# Designing a minibinder for Gp48

The target is Gp48, a protein from Enterobacterales; the sequence used here may be just one domain of it.

Target sequence: MKPVSVSELKQDMLSSPESVEAYEDADRELAVLEALHSMREHAKITKAELARRLNIQPSAITNLEKNPLGASLKTLNRYAKACGATFDFSIVYK

The site is mostly helical, with nonpolar side chains lying among charged ones. The binder, an 82-residue miniprotein, meets it largely through its fifth helix, with further contacts from helices 3 and 4 and a loop.

Starting binder sequence: MSDFKEFLAEIFGLSEEEVKEISKGGDDKGLEAYIAQQMKDLAKNPKELKKVAERLINSPFLFKNNGLIRFFKKFVIFYLKQ

In silico complex, binder last:
Amino acid sequence: MKPVSVSELKQDMLSSPESVEAYEDADRELAVLEALHSMREHAKITKAELARRLNIQPSAITNLEKNPLGASLKTLNRYAKACGATFDFSIVYK
Amino acid sequence: MSDFKEFLAEIFGLSEEEVKEISKGGDDKGLEAYIAQQMKDLAKNPKELKKVAERLINSPFLFKNNGLIRFFKKFVIFYLKQ
Repeated sequence: MKPVSVSELKQDMLSSPESVEAYEDADRELAVLEALHSMREHAKITKAELARRLNIQPSAITNLEKNPLGASLKTLNRYAKACGATFDFSIVYK
Repeated sequence: MSDFKEFLAEIFGLSEEEVKEISKGGDDKGLEAYIAQQMKDLAKNPKELKKVAERLINSPFLFKNNGLIRFFKKFVIFYLKQ
């Protein structure tokens, strides 16, 4: 009997070009998710209070957190503003 | 390391006795093997994967970036989208 390894799991995840793209997208989703939670924690507000500031249902914040890369820049900026943060970005060529 | 023991207890809900049994060899190999097996099982169980994802998001491990914990986070996101 052979134990499961991290390398074996990673090979399964990287088995096709579509899966490789999904794996790379997971990095970006994780980064956005971490930023959203950090902003809310910094503001010391609940999901319910953030929803109130944005005039949306708390479930909409939950849905945003389940698919952060699906959010528009407008939505991310509104979220940041409601948490007392500024959302800026820059473009690097190469 | 206590990070892997805390990770197992918080994310997978293991008792102190279960964690001790897994870590009986005195190194992290048993703990890492257990985590890898759980990840394989989670890939086939969407309901449990969602529960684990919620525990992870609400835990201090969301901000931990050691190799296995970072891989675990990416793994969870990858399979949630499947």

All structures and binding changes here are computed by a model, not measured. Every variant mutates the current lead, the best binder so far, and is compared with it.

## 1. Ile57 to Thr, Phe63 to Asn, Tyr79 to Asp

For binding to the target, is this triple variant an upgrade or a downgrade?

Prediction: Neither; a sideways move. Binder residue 57 shifts from the target's Leu33 and His37 to Glu65. In the loop, Asn63 replaces the ring's contacts with target Ser38 and Glu41 by hydrogen bonds to His37 and Glu41. Asp79 lets go of target Met13, while elsewhere contacts move from target Leu9 to Val6. Gains and losses may cancel, and the starting design remains the lead.

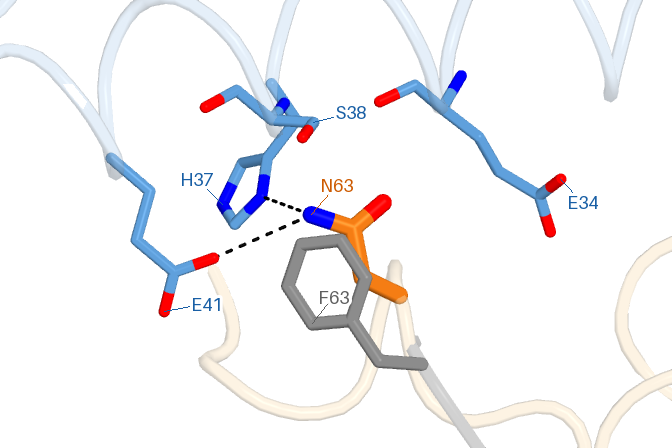
Phe63 to Asn near Glu34, His37, Ser38 and Glu41, with the old side chain gray, the new one orange and target residues blue. The close-ups each come from a single predicted structure, whose polar contacts are dashed; the text goes by what most predictions agree on, which may be fewer bonds.

## 2. Leu68 to Ile

Evaluate the effect of Leu68 to Ile on the binder's affinity for the target.

Prediction: No discernible effect on affinity. In helix 5, leucine only grazes the target's Val6. Isoleucine rests against it, but binder Phe75 loses target Leu9, apparently an even exchange of nonpolar contact. Leu68 stays.

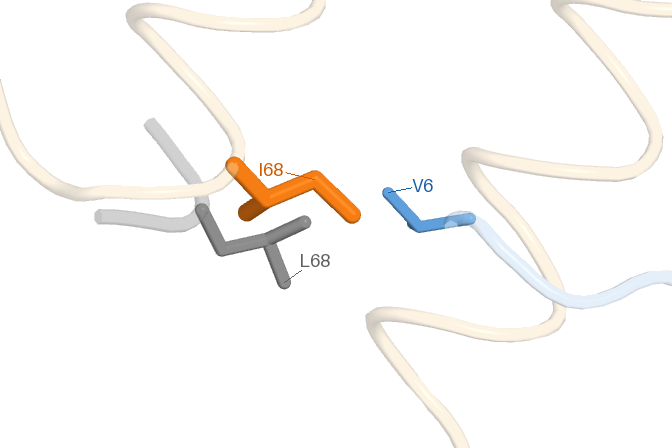
Leu68 to Ile beside target Val6.

## 3. Phe63 to Gly, Phe75 to Trp, Phe78 to Tyr

Briefly: these three mutations and binding?

Prediction: They impair it severely. The model finds no reliable bound arrangement. In the lead, Phe75 covers the target's Leu9 and Met13, and Phe78 lies against Met13, Ser19, Ala22 and Tyr23. Larger, more polar rings may fit poorly there, and glycine strips the loop of a contacting side chain, but the blame cannot be divided.

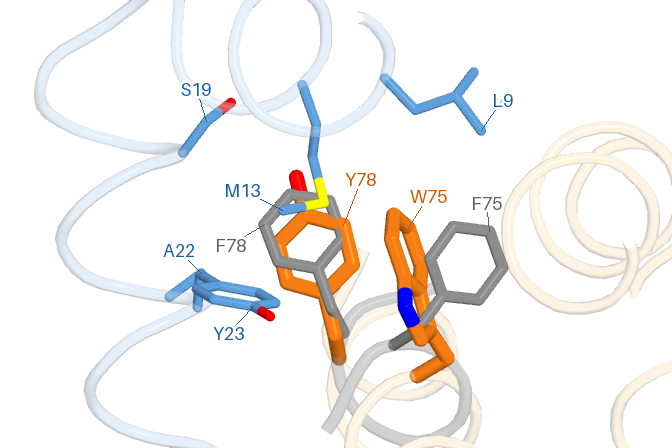
Phe78 to Tyr and Phe75 to Trp, with target Leu9, Met13, Ser19, Ala22 and Tyr23.

## 4. Lys74 to Arg, Phe75 to Ala, Phe78 to Leu

Is this variant an upgrade or a downgrade for binding?

Prediction: A large downgrade. No dependable complex emerges. The lead's Lys74 lies along target Tyr23 and Ala26 and forms a salt bridge with Asp27. Arginine keeps that charge, whereas the other mutations remove both rings flanking target Met13. Lost nonpolar bulk is a plausible cause, though untested on its own here.

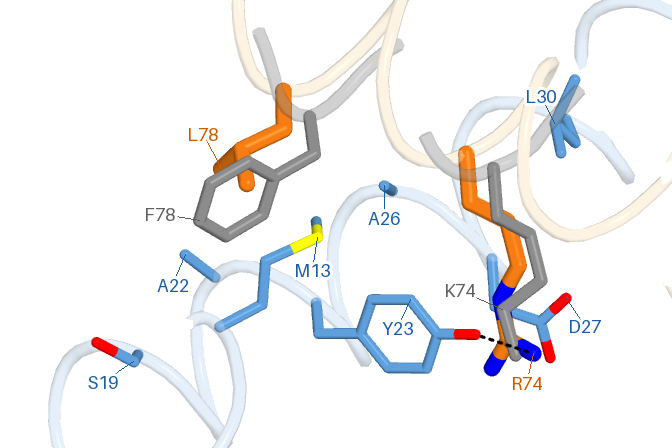
Lys74 to Arg and Phe78 to Leu, with target Met13, Ala22, Tyr23, Ala26 and Asp27.

## 5. Asn65 to Gln, Lys74 to Leu, Phe75 to Leu

Evaluate the combined effect of these mutations on affinity.

Prediction: Affinity decreases sharply. The model cannot place this binder with confidence. Loop residue Asn65 hardly reaches target Glu34, so it has little contact to lose. Leu74, however, cannot pair with target Asp27, and Leu75 offers Leu9 and Met13 less surface than a ring. Each severe loss so far involves Phe75, always alongside other mutations.

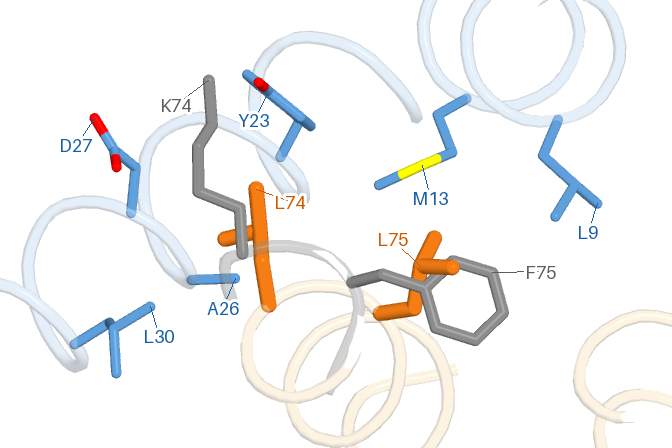
Lys74 to Leu and Phe75 to Leu, with target Leu9, Met13, Tyr23 and Asp27.

## 6. Lys81 to Asn

Briefly: Lys81 to Asn and binding?

Prediction: It improves it. At the end of helix 5, lysine's salt bridge to target Glu29 and hydrogen bond to Asn67 give way to a hydrogen bond with Glu29. Binder Tyr79 slips off target Met13, but binder Glu54 and Ile57 now engage target Lys66, and Arg70 meets Leu30. The gain may come from this wider resettling. This variant becomes the current lead.

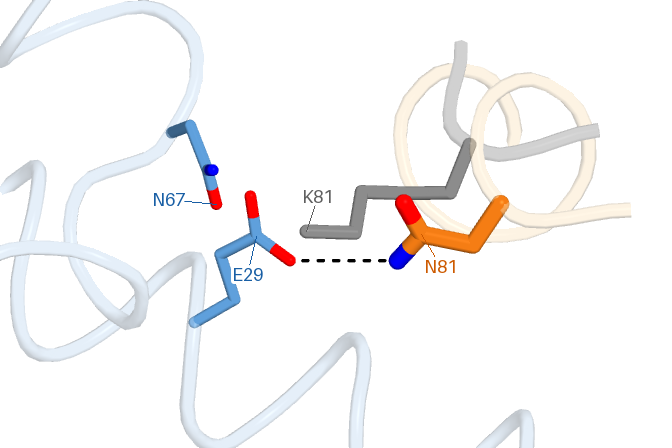
Lys81 to Asn near target Glu29 and Asn67.

## 7. Lys74 to Arg

Taken alone, is Lys74 to Arg an upgrade or a downgrade for binding?

Prediction: A downgrade. Arginine keeps the salt bridge to target Asp27 but loses the Ala26 contact and the hydrogen bond that lysine makes to Tyr23 in the current lead. Binder Ile57 and Arg70 also lose target Lys66 and Leu30. In this setting, the bulkier tip seems to sit less snugly.

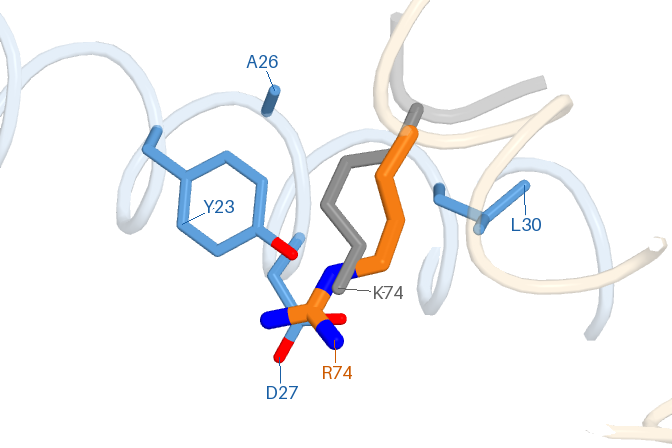
Lys74 to Arg among target Tyr23, Ala26, Asp27 and Leu30.

## 8. Ala36 to Gly

Evaluate the effect of Ala36 to Gly on affinity.

Prediction: Affinity decreases. Alanine in helix 3 nestles against the target's Val4 and Ser5, while glycine only brushes Val4 and Leu9. Deleting the methyl group probably leaves a gap, and glycine also tends to loosen helices.

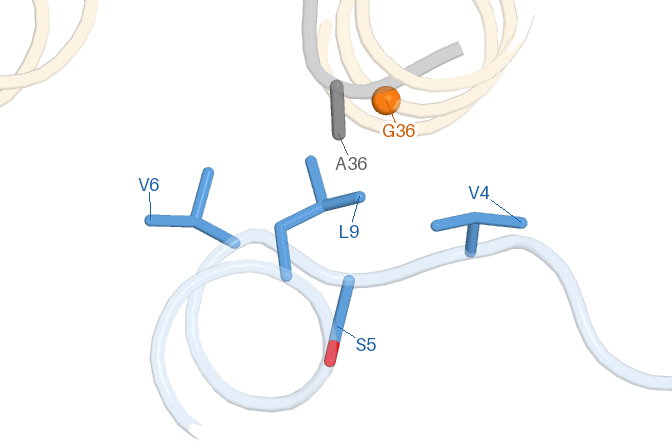
Ala36 to Gly by target Val4, Ser5, Val6 and Leu9.

## 9. Glu54 to Leu

Briefly: Glu54 to Leu and binding?

Prediction: It impairs it. Glutamate in helix 4 forms a salt bridge with the target's Lys66. Leucine has no charge and scarcely reaches that lysine, which suggests the charge pair is useful.

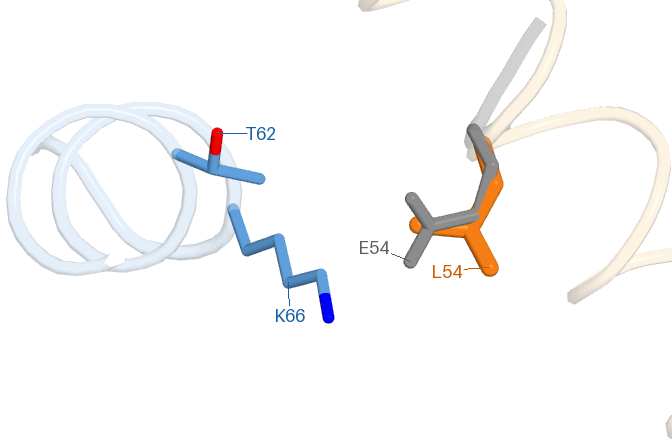
Glu54 to Leu near target Thr62 and Lys66.

## 10. Ile57 to Phe

For binding, is the Ile57 to Phe variant an upgrade or a downgrade?

Prediction: Neither. Isoleucine in helix 4 leans on target Glu65 and Lys66, whereas the ring only skims Lys66. These contacts appear to count for little, and Ile57 is retained.

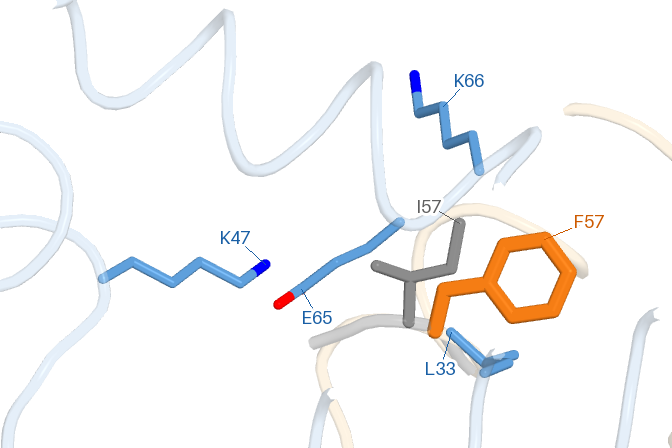
Ile57 to Phe, with target Leu33, Lys47, Glu65 and Lys66.

## 11. Ala36 to Leu, Phe71 to Tyr, Tyr79 to Leu

Evaluate the effect of this trio on affinity.

Prediction: Affinity decreases greatly. No trustworthy binding position is found. The lead's Phe71, in helix 5, touches target Val6, Leu9, Lys10 and Met13, a largely nonpolar patch where a hydroxyl might lack a partner. Leu36 could also crowd target Val4 and Ser5. Tyr79 has only a faint hold on Met13 to lose, but no single culprit is established.

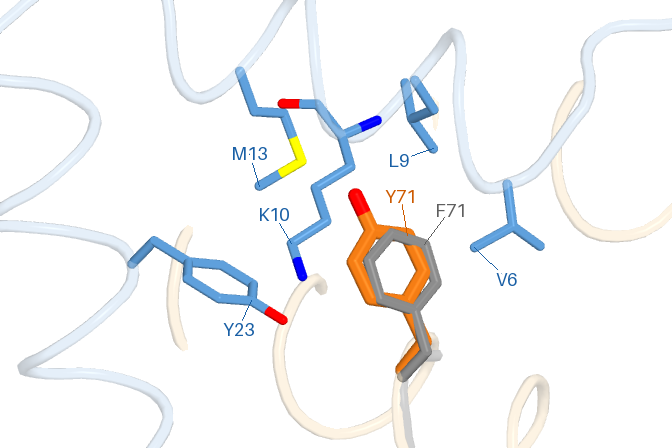
Phe71 to Tyr, with target Val6, Leu9, Lys10, Met13 and Tyr23.

## 12. Lys74 to Thr

Briefly: Lys74 to Thr and binding?

Prediction: No real effect. Threonine still touches target Tyr23, Ala26 and Asp27, and hydrogen-bonds to Asp27 in place of lysine's salt bridge and its bond to Tyr23. Binder Phe71 gains target Tyr23, while Ile57 and Phe78 lose Lys66 and Ser19. Fit may matter more than charge here. The lead keeps Lys74.

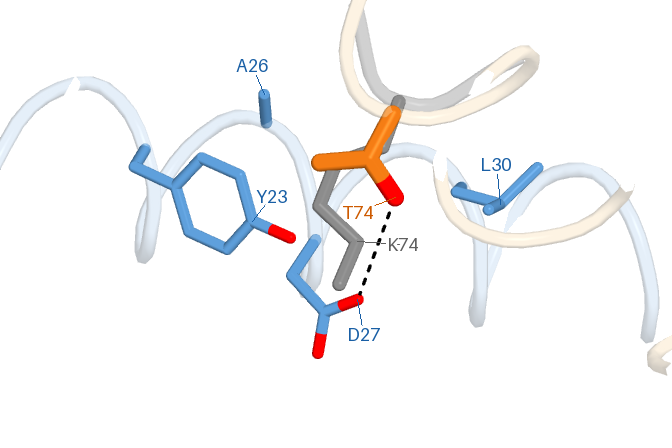
Lys74 to Thr among target Tyr23, Ala26, Asp27 and Leu30.

## 13. Leu62 to Met

Is the Leu62 to Met variant an upgrade or a downgrade for binding?

Prediction: An upgrade. Both side chains reach from the loop to the target's Leu33 and His37. Elsewhere, binder Tyr79 regains target Met13 and Ile57 loses Lys66. The contacts do not clearly explain the gain, though flexible methionine may mold better to this surface. Met62 joins Asn81 in the current lead.

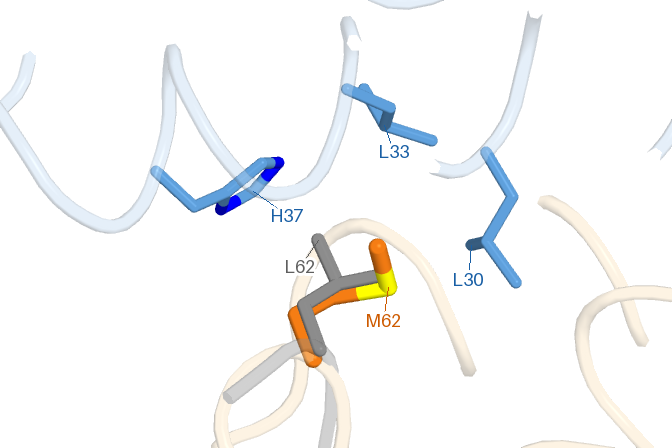
Leu62 to Met against target Leu30, Leu33 and His37.

## 14. Arg70 to Ser

Evaluate the effect of Arg70 to Ser on affinity.

Prediction: No discernible effect. Arginine in helix 5 forms salt bridges with target Asp27 and Glu34 and lies over Leu30; serine keeps only a trace of the Leu30 contact. The bridges may be dispensable because binder Lys74 and Lys73 serve the same acids. Arg70 stays.

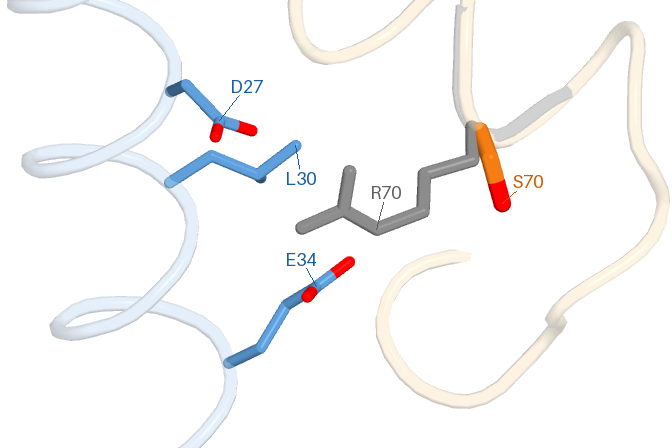
Arg70 to Ser near target Asp27, Leu30 and Glu34.

## 15. Asn58 to Asp

Briefly: Asn58 to Asp and binding?

Prediction: No appreciable effect. A hydrogen bond from helix 4 to the target's Lys47 becomes a salt bridge. The cost of drawing a charge out of water may offset the attraction. The lead is unchanged.

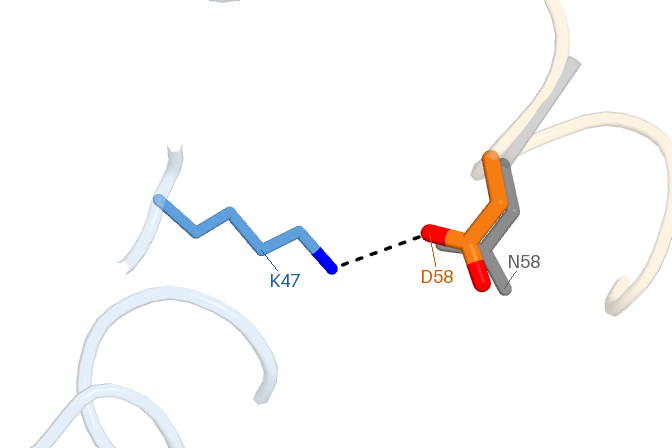
Asn58 to Asp facing target Lys47.

## 16. Ile77 to Lys

For binding, is Ile77 to Lys an upgrade or a downgrade?

Prediction: A downgrade. Isoleucine in helix 5 sits against target Ala26, Glu29 and Leu30. Lysine adds a salt bridge to Glu29 and a hydrogen bond to the backbone of target Lys66, but abandons Leu30. The polar bonds apparently cannot repay that lost hydrophobic packing.

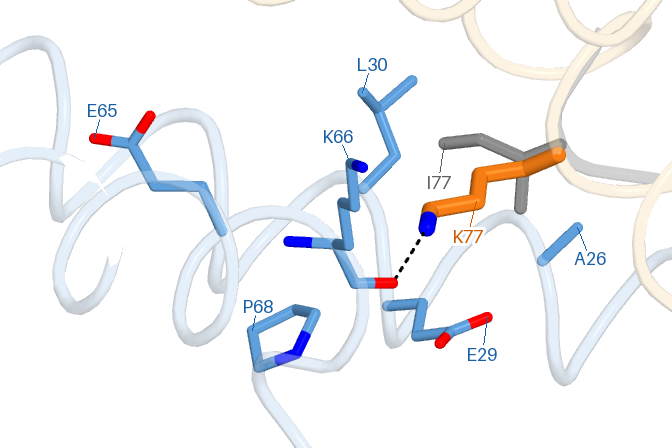
Ile77 to Lys, with target Ala26, Glu29, Leu30 and Lys66.

## 17. Asn58 to His

Evaluate the effect of Asn58 to His on affinity.

Prediction: No discernible effect. The hydrogen bond to target Lys47 disappears, leaving glancing contact with Lys47 and Thr62, and binder Tyr79 loses target Met13. As with aspartate, position 58 seems to have little influence, and Asn58 remains.

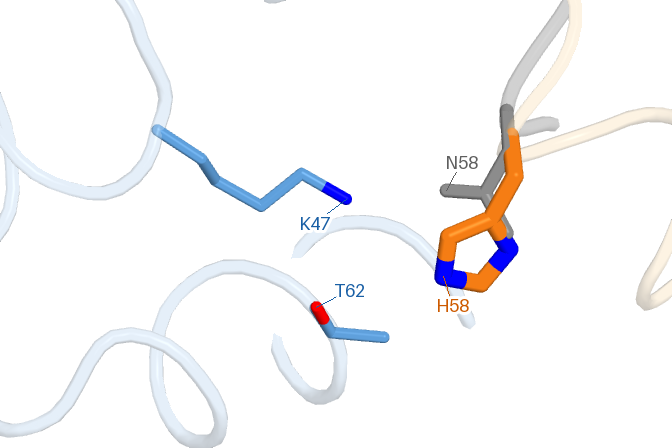
Asn58 to His near target Lys47 and Thr62.

## 18. Phe75 to Ile

Briefly: Phe75 to Ile and binding?

Prediction: It impairs it severely. Isoleucine keeps target Met13 but misses Leu9. Binder Lys40 and Phe71 also lose Leu9, and Phe78 loses Ser19, while Ala36 gains Val6. Hydrophobicity alone is evidently insufficient: the ring's reach and shape seem to seat its neighbors too. This fits the earlier losses involving Trp, Ala and Leu here.

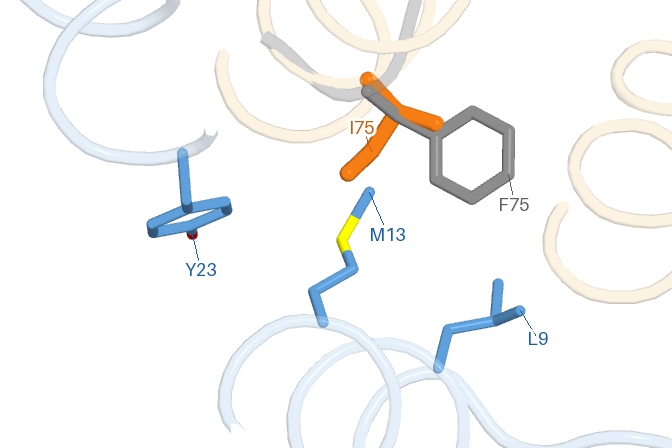
Phe75 to Ile, with target Leu9, Met13 and Tyr23.

## 19. Asn65 to Gly, Lys74 to Arg, Asn81 to Lys

For binding to the target, is this variant an upgrade or a downgrade?

Prediction: An upgrade. Gly65 gives up a marginal contact with target Glu34. Arg74 now keeps target Ala26, hydrogen-bonds to the Tyr23 backbone and forms salt bridges with both Glu24 and Asp27. The restored Lys81 pairs with target Glu29 and bonds to the Lys66 backbone. Binder Ile57 and Phe63 gain target His37 and Ser38, respectively, while Lys40 loses Leu9.

Arg74 alone was predicted to weaken binding, and Asn81 once beat lysine, so context appears decisive. Glycine may let the loop resettle, but no mutation can be credited individually. All three enter the current lead.

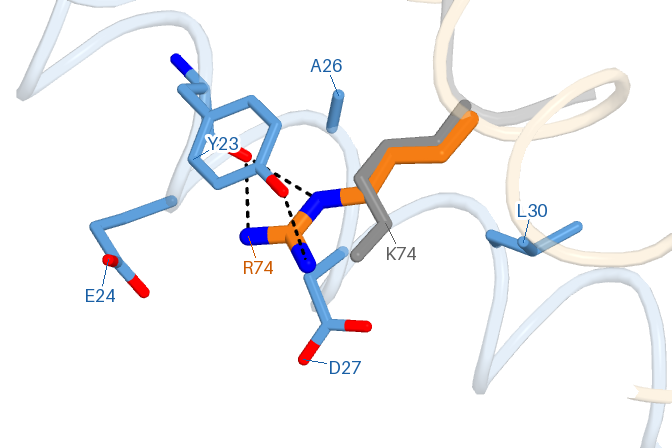
Lys74 to Arg among target Tyr23, Glu24, Ala26, Asp27 and Leu30.

## What Gp48 wants from a binder

Variant 19 is the best design overall. It differs from the start by Leu62 to Met, Asn65 to Gly and Lys74 to Arg, and is predicted to bind far better, with a confidently modelled interface.

Final binder sequence: MSDFKEFLAEIFGLSEEEVKEISKGGDDKGLEAYIAQQMKDLAKNPKELKKVAERLINSPFMFKGNGLIRFFKRFVIFYLKQ

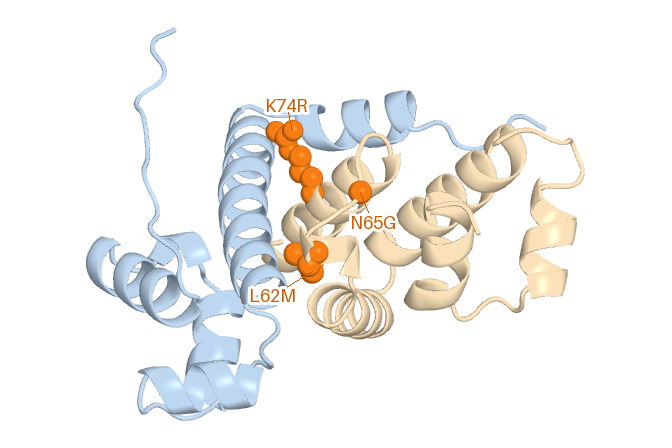
The final complex, with the target pale blue, the binder pale orange and side chains that differ from the start as orange spheres.

The predictions favor a nonpolar face on binder helix 5. Phe75, over target Leu9 and Met13, has the strongest support, and hydrophobic Ile77 suits Ala26 and Leu30. Binder Phe71 and Phe78 complete the face and look worth keeping, although neither is tested alone. Beyond it, the model favors small Ala36 against target Val4 and flexible Met62 against Leu33 and His37.

Charge appears to help selectively. Acidic binder residue 54 is favored over leucine where it pairs with target Lys66. Arg74 and Lys81 suit the target's acidic Glu24, Asp27 and Glu29 in combination with Gly65, while binder positions 57, 58, 68 and 70 tolerate the changes tried.

The predictions argue against replacing Phe75, stripping position 36 to glycine, or trading the nonpolar contact at position 77 for a salt bridge.